Engineer: The target is a YdhG-like domain-containing protein, with this sequence: MPLRPAEGAPEKLIPVFQELKKLLVPFAAGLKVTDEPRHYALTGPSTPASRGKEVWFGGAVVAKRYVSFHLMPVYAFPDLLRNVSPALKQRMQGKSCFNFTRIDPELISELKRLVKSGYARFKKEGLISS

The starting minibinder is: MLEDFESFKKRLKRAWDSSKNSKELKKKLDPILKEISKYLGPDEVEKALSFRSNPSNLFFFLLDQIDTEIDDYQ

The predicted pose of the binder on its target:
């Protein structure tokens, strides 16, 4: 049976996506929200620090074999990763993306703290207006 | 090639710095994406295309990909 083109993500990934999305939802106030079945993203409004461009804060995207969690603060400010566990770092692809195929409660809790730190840092640096 | 990735990084930064809004940014990123896509795997190209509706997301995604390539050389 062929996979459906627009909804071809494995069903097991949808619960993973939903859990990762929950990490971003608390920060949605005042941000531009993309809220789709396989794509959740938060984008900050333009600020002087962004030279008039909206700034990506983070998002979760269902890919073919995993869910990608993107968190731009750790790209912009790598010091936020200083105390990241080896296990969470092993999920990283590139400098700001974490890939998941299943929920690990300890990694999710750690990621939740990282999201909070990232949000606070973006506000402090003027990349997200208050 | 390292020189290509450094060139892409400079072009991405110039596109960001010279754009006064997201509309201008998208216009400058589209040709850069076309060139960078030759260095990306199929999954990364698909993600990049999905980000075109939000040029800031596209910019940061491409920058991350390029920085990762540059760091892998060092």
């Amino acid at each position: 049976m062929p996979l459906r083109p627009a909804e071809g993500a494995p069903e097991k990934l949808i619960p993973v996506f939903q859990e990762l999305k929950k990490l971003l939802v608390p920060f949605a106030a005042g941000l531009k929200v993309t809220d789709e079945p396989r794509h959740y993203a938060l984008t900050g409004p333009s600020t002087p620090a962004s030279r008039g461009k909206e700034v990506w804060f983070g998002g979760a995207v269902v890919a073919k074999r995993y869910v990608s969690f993107h968190l731009m603060p750790v790209y912009a400010f790598p010091d936020l990763l200083r105390n990241v566990s080896p296990a969470l770092k092993q999920r990283m692809q590139g400098k700001s993306c974490f890939n998941f195929t299943r929920i690990d409660p300890e990694l999710i809790s750690e990621l939740k703290r990282l999201v909070k730190s990232g949000y606070a840092r973006f506000k402090k640096e003027g990349l997200i207006s208050s | 090639m390292l020189e290509d990735f450094e060139s892409f990084k400079k072009r991405l930064k110039r596109a960001w710095d010279s754009s006064k809004n997201s509309k201008e940014l998208k216009k400058k990123l589209d040709p850069i994406l076309k060139e960078i896509s030759k260095y990306l795997g199929p999954d990364e190209v698909e993600k990049a295309l999905s980000f075109r509706s939000n040029p800031s997301n596209l910019f940061f995604f491409l920058l991350d990909q390029i920085d990762t390539e540059i760091d892998d050389y060092q």

Analyst: Structures and outcomes alike come from computation here, not from an assay.

Engineer: What does L25Y+K47E+N57D+L63F do in the first round?

Analyst: Predicted affinity is about unchanged, so the starting design remains the parent. In helix 3, E47 keeps the hydrogen bond to target S68 and adds one to H70. In helix 4, D57 gains bonds to target T43 and W56, and F63 rests on Y75 as leucine did. Y25 loses touch with target K53, so gains and losses may cancel.

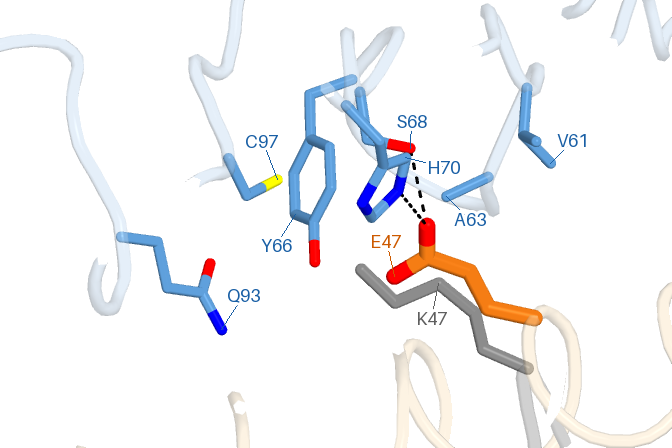
K47E near target S68 and H70, with the old side chain gray, the new one orange and target residues blue. Throughout, dashed lines are the polar contacts of just the one model drawn; the discussion ignores those that don't recur across predictions.

Engineer: What about W16Y, in helix 1?

Analyst: It is predicted to strengthen binding greatly and becomes the parent. Tryptophan lay against target K53 and V55. Tyrosine gives up V55 but keeps K53 and hydrogen-bonds to the backbone of target E54. A ring tipped with a hydroxyl seems to suit this spot, though contacts also change elsewhere.

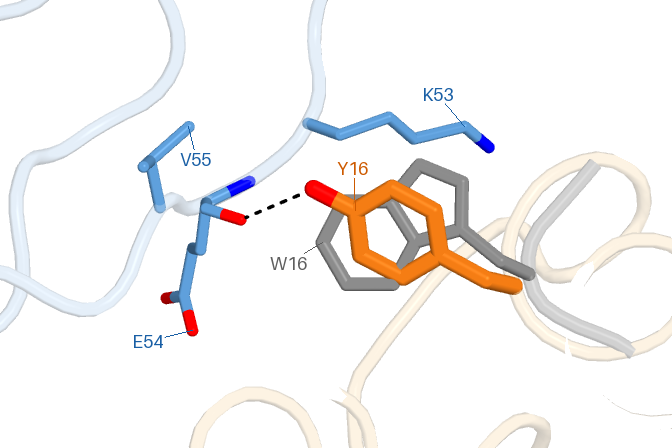
W16Y by target K53, E54 and V55, with the old binder laid onto the new pose.

Engineer: And N54Q, in the loop before helix 4?

Analyst: The calculation favors it, and it is carried forward. Asparagine hydrogen-bonded to target T43. Glutamine, one carbon longer, instead bonds to target K32 and E54 and leans on K32, so the extra reach probably helps.

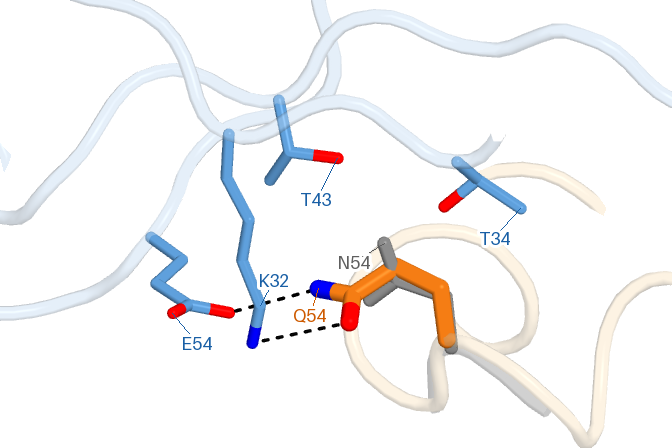
N54Q among target K32, T34, T43 and E54.

Engineer: How does Y16F+S19T+F61M+D71L fare?

Analyst: Predicted affinity falls sharply, and the parent stays. F16 lacks the hydroxyl and loses the bond to target E54, although T19 adds one to K53. M61 loses target H70, L71 cannot keep the salt bridge to K95, and the binder shifts. No single swap can be blamed.

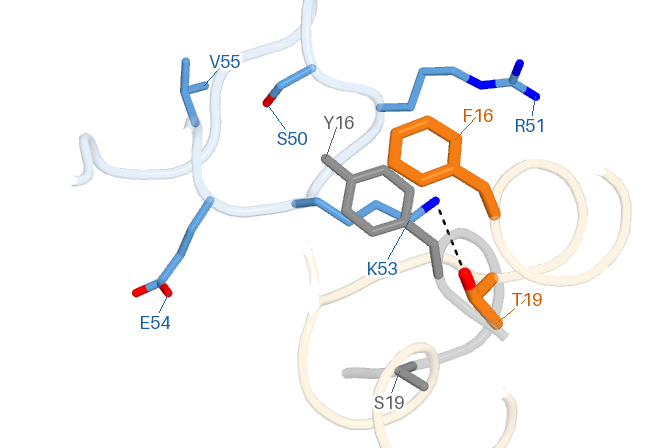
Y16F and S19T near target R51, K53 and E54.

Engineer: What happens with F51L, in helix 3?

Analyst: It is expected to reduce affinity greatly and is dropped. Phenylalanine nestles among target H39, W56, V61 and H70. With leucine, the binder cannot be placed reliably, so its new contacts are unknown. Presumably this largely aromatic patch needs a broad, flat ring.

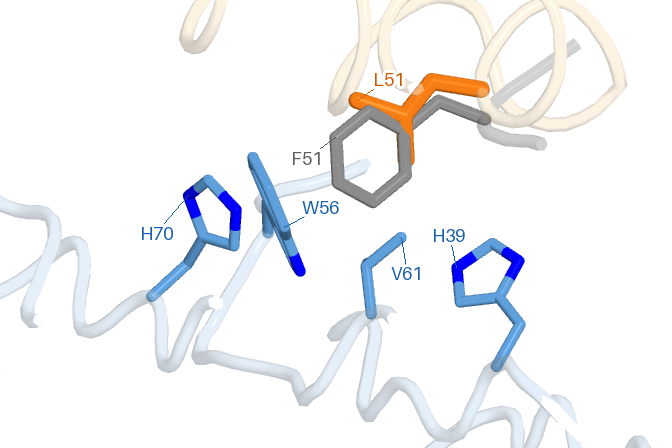
F51L with target H39, W56, V61 and H70.

Engineer: Next is E6K+S50I+S53V+Q54R.

Analyst: This set is expected to enhance affinity and becomes the parent. I50 replaces a backbone hydrogen bond to target H39 with nonpolar contact against H39 and V61. R54 forms a salt bridge with target E54 and lies along T43 and K32, despite the latter's like charge. V53 loses serine's bond to target E36, and K6 has no lasting contact. I50 and R54 are plausible contributors, but neither is isolated.

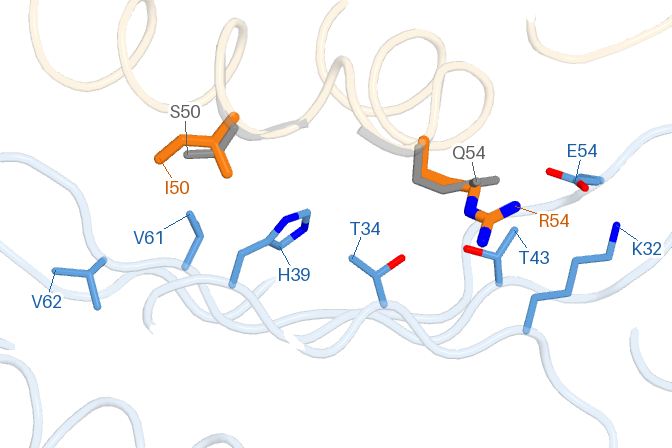
Q54R and S50I near target K32, H39, T43, E54 and V61.

Engineer: What does N57Y do in helix 4?

Analyst: It is strongly disfavored by the calculation, so asparagine stays. N57 hydrogen-bonds to target T43 and touches W56. Tyrosine reaches target T34, H39 and A41 but loses the T43 bond, while binder F61 loses W56. The bulky ring may disturb its neighbors' fit despite touching more of the target.

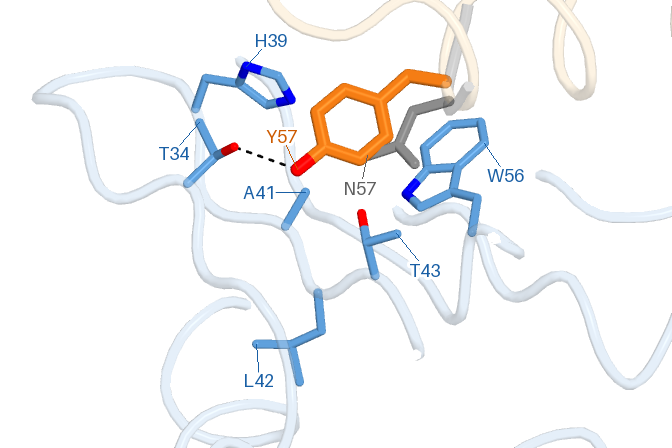
N57Y among target T34, H39, A41, T43 and W56.

Engineer: And D17T+F61L+L63Q+T68L?

Analyst: The set is predicted to weaken binding greatly and is not kept. L61 only grazes target W56 and H70, where phenylalanine sat firmly. T17 loses the backbone bond to target K53, and the binder moves. Q63 and L68 still meet target Y75 and G94, respectively, which leaves the lost ring as one suspect.

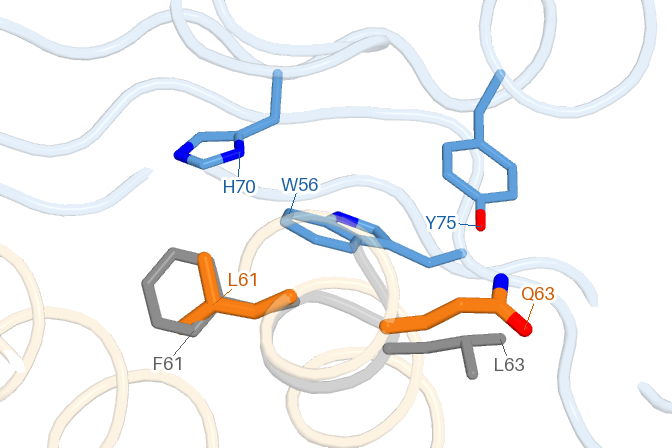
F61L and L63Q with target W56, H70 and Y75.

Engineer: How about Y16S+V53H+F61V+T68H?

Analyst: Predicted affinity drops steeply, leaving the parent in place. S16 holds target K53 only through a backbone bond, and V61 keeps W56 but loses H70. H68 moves from target G94 to Q93, while H53 finds no partner. Shrinking two aromatic residues at once probably costs too much contact.

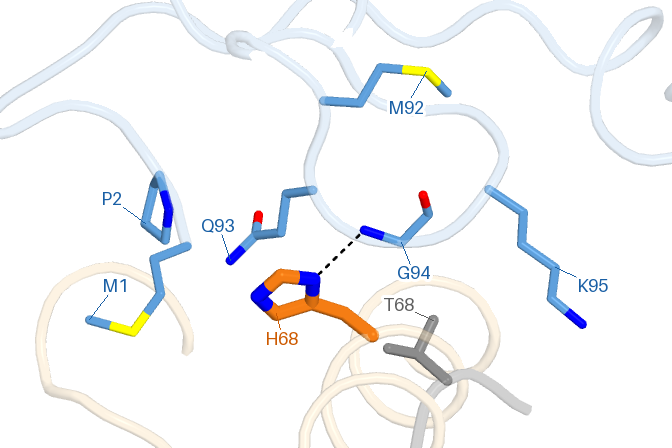
T68H near target Q93, G94 and K95.

Engineer: What comes of E46D+V53Y+F60M+D64Q?

Analyst: The calculation strongly disfavors it, and it is set aside. The shorter D46 loses the salt bridge to target R38. Q64 keeps a bond to target S96 but loses those to the K95 and S96 backbone. M60 retains phenylalanine's partners, target V55, W56 and M72, and Y53 has none. The lost polar contacts may explain the fall.

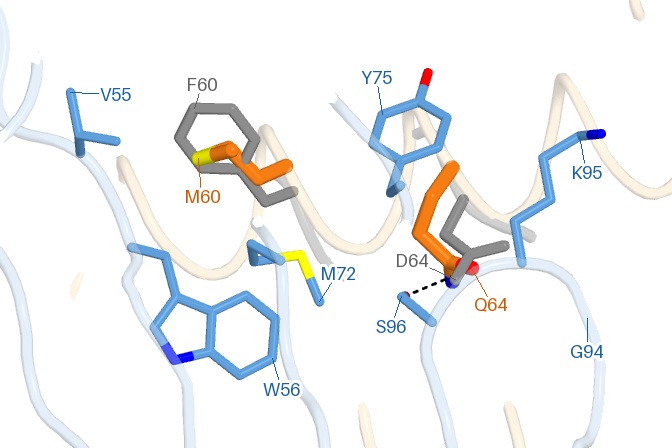
D64Q and F60M near target W56, M72, Y75, K95 and S96.

Engineer: And E46D+K47Q+F60Y+F61W?

Analyst: This is predicted to be very harmful, so the parent stands. D46 again loses target R38. K47 stretched across target V61 and A63 and bonded to S68 and H70, whereas glutamine bonds only to Y66. Y60 keeps the old contacts, but W61 loses target H70, suggesting that a larger ring need not fit better.

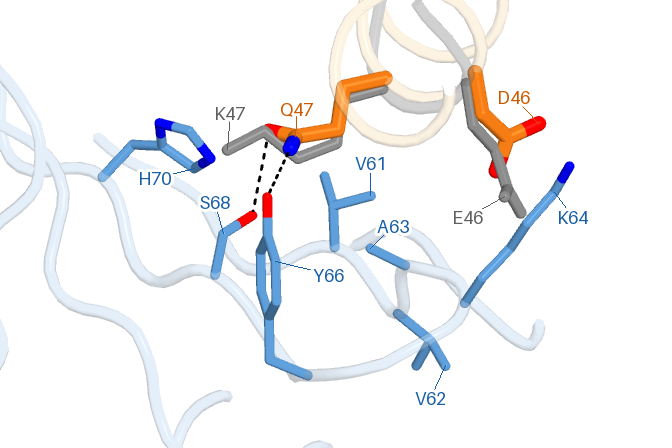
K47Q and E46D near target V61, K64, Y66, S68 and H70.

Engineer: What does E44D do in helix 3?

Analyst: It is predicted to be harmless but no gain, and is not adopted. Glutamate hydrogen-bonds to target Y66 and Q93, while the shorter aspartate reaches only Q93. The Y66 bond appears dispensable.

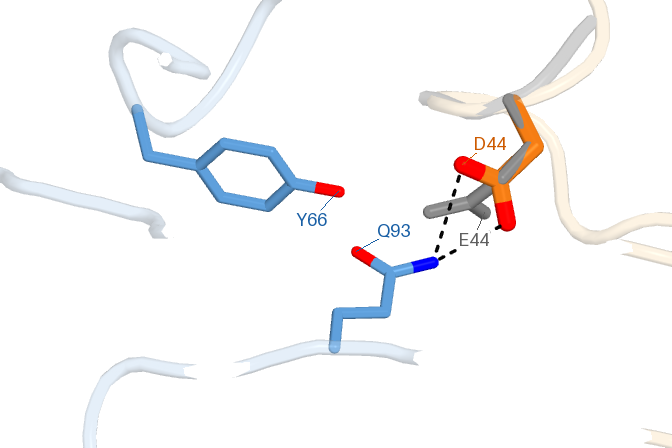
E44D with target Y66 and Q93.

Engineer: Next is Y16W+P42D+I50V+R54N.

Analyst: Expected affinity is far lower, and the parent is retained. W16 loses the bond to the target E54 backbone, and N54 trades the salt bridge to that same residue for a bond to T34. V50 still meets target H39 and V61, and D42 makes no lasting contact. Restoring tryptophan undoes an earlier gain and probably accounts for part of the loss.

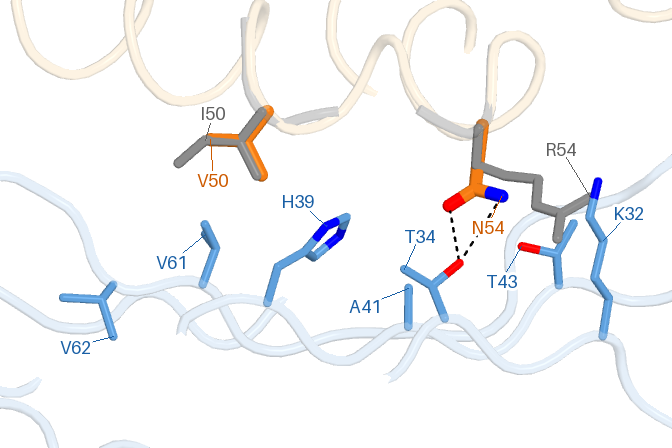
R54N and I50V near target K32, T34, H39, T43 and V61.

Engineer: How does S19N+E46K+K47Y+F51N turn out?

Analyst: Binding is predicted to weaken markedly, so none is kept. N51 scarcely reaches the aromatic patch, consistent with the leucine result. K46 gives up the salt bridge to target R38, and Y47 lies against S68 and H70 without lysine's hydrogen bonds. N19 loses the backbone bond to target K53.

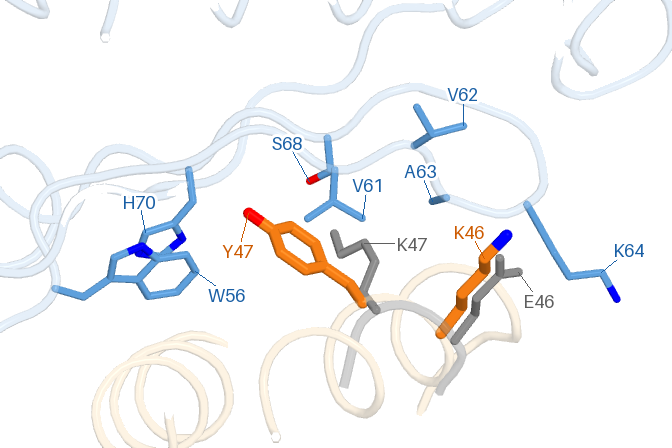
K47Y and E46K near target W56, V61, K64, S68 and H70.

Engineer: What about Y16D alone?

Analyst: Predicted affinity falls, and tyrosine stays. Aspartate still touches target K53 but loses the E54 backbone bond, and binder D17 loses its own bond to K53. A negative charge near that lysine apparently cannot replace tyrosine's reach.

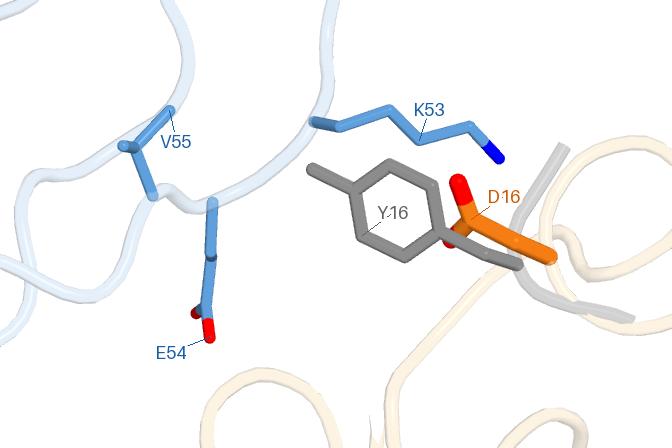
Y16D beside target K53, E54 and V55.

Engineer: And its neighbor, D17Y?

Analyst: The calculation is about neutral, so the parent is unchanged. Tyrosine keeps the bond to target K53 and adds contact with R51. That bond uses the binder's backbone, which may be why such different side chains both serve.

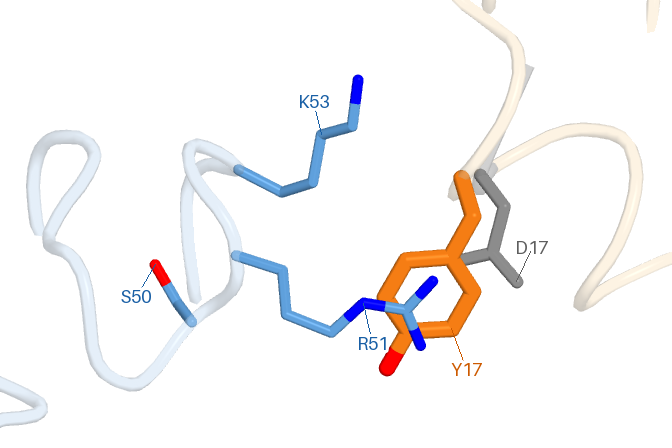
D17Y near target S50, R51 and K53.

Engineer: What does D64L do in helix 4?

Analyst: It is expected to reduce affinity and is discarded. Aspartate hydrogen-bonds to target S96 and to the backbone of K95 and S96. Leucine rests against target M72, Y75 and S96 but cannot accept those bonds. Nonpolar contact seems a poor exchange at this loop.

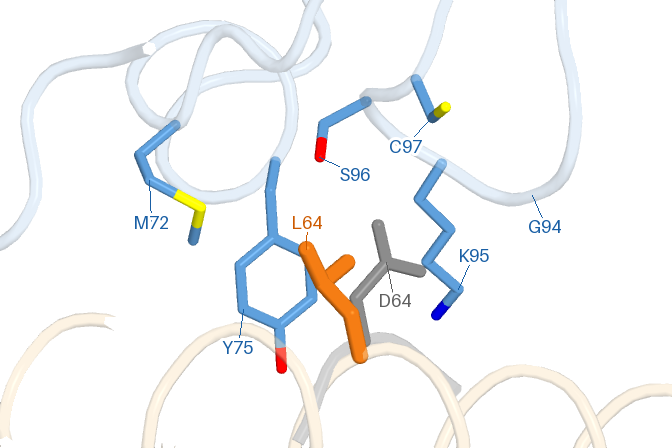
D64L among target M72, Y75, K95 and S96.

Engineer: How about D43E+E44S+I50Q+S56H?

Analyst: The set is disfavored by the calculation and left behind. D43 bonds to the backbone of target K64 and R65 and forms a salt bridge with R65, whereas glutamate keeps only Y66. S44 loses target Y66 and Q93, Q50 loses H39, and H56 loses serine's bond to E54. Aspartate's short reach may suit that loop, though the swaps are not separated.

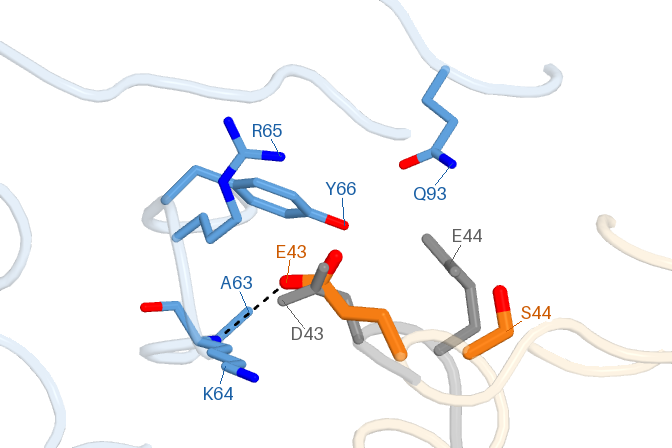
D43E and E44S near target K64, R65, Y66 and Q93.

Engineer: And S19Y+V53K+S56Y+N57M?

Analyst: It is predicted to be harmful, and the parent holds. M57 spreads over target H39, A41 and W56 but loses the T43 bond. Y56 bonds to target T43 instead of E54, Y19 loses the backbone bond to K53, and binder K53 has no partner. The added bulk may unsettle this edge, since Y16 also loses its bond to target E54.

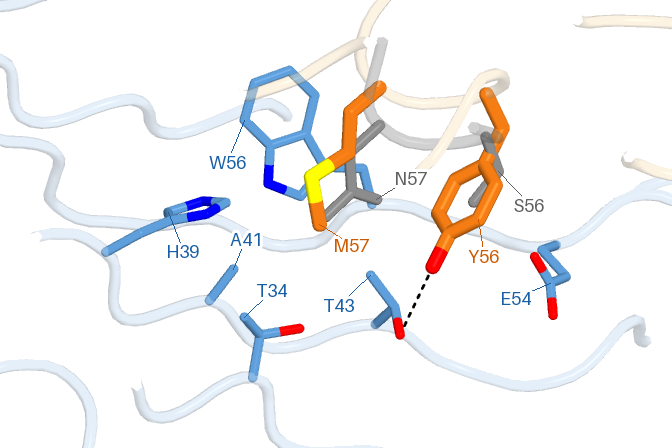
N57M and S56Y near target H39, A41, T43, E54 and W56.

Engineer: Which design is best overall?

Analyst: The parent from round six, carrying E6K+W16Y+S50I+S53V+N54R. Its modelled interface is confident, and it is predicted to bind far more strongly than the start. Its sequence is: MLEDFKSFKKRLKRAYDSSKNSKELKKKLDPILKEISKYLGPDEVEKALIFRVRPSNLFFFLLDQIDTEIDDYQ

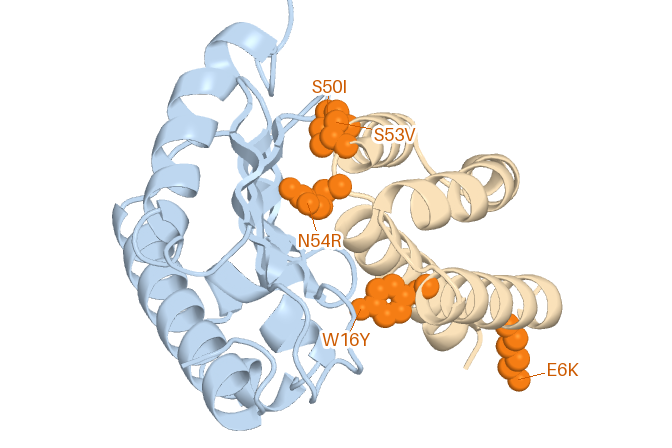
The final complex, with the target pale blue, the binder pale orange and side chains that differ from the start as orange spheres.

Engineer: What does this target want from a binder?

Analyst: The predictions favor an aromatic center with polar anchors around it. Single swaps give the clearest support to F51 against target H39, W56, V61 and H70, and to Y16 reaching target K53 and E54. They also favor a compact polar residue at binder position 57, and D64 bonding to the target's K95 and S96 loop. Position 54 appears to prefer a long polar side chain that reaches target E54.

Combined swaps give less certain support to phenylalanine at 60 and 61, nonpolar I50, acidic D43 and E46 facing target arginines, and K47 bonding to target S68 and H70. Positions 17 and 44 tolerate the single swaps tried. The calculations argue against shrinking the ring at 51, putting a bulky one at 57, or trading the hydrogen bonds at 16 and 64 for nonpolar contact.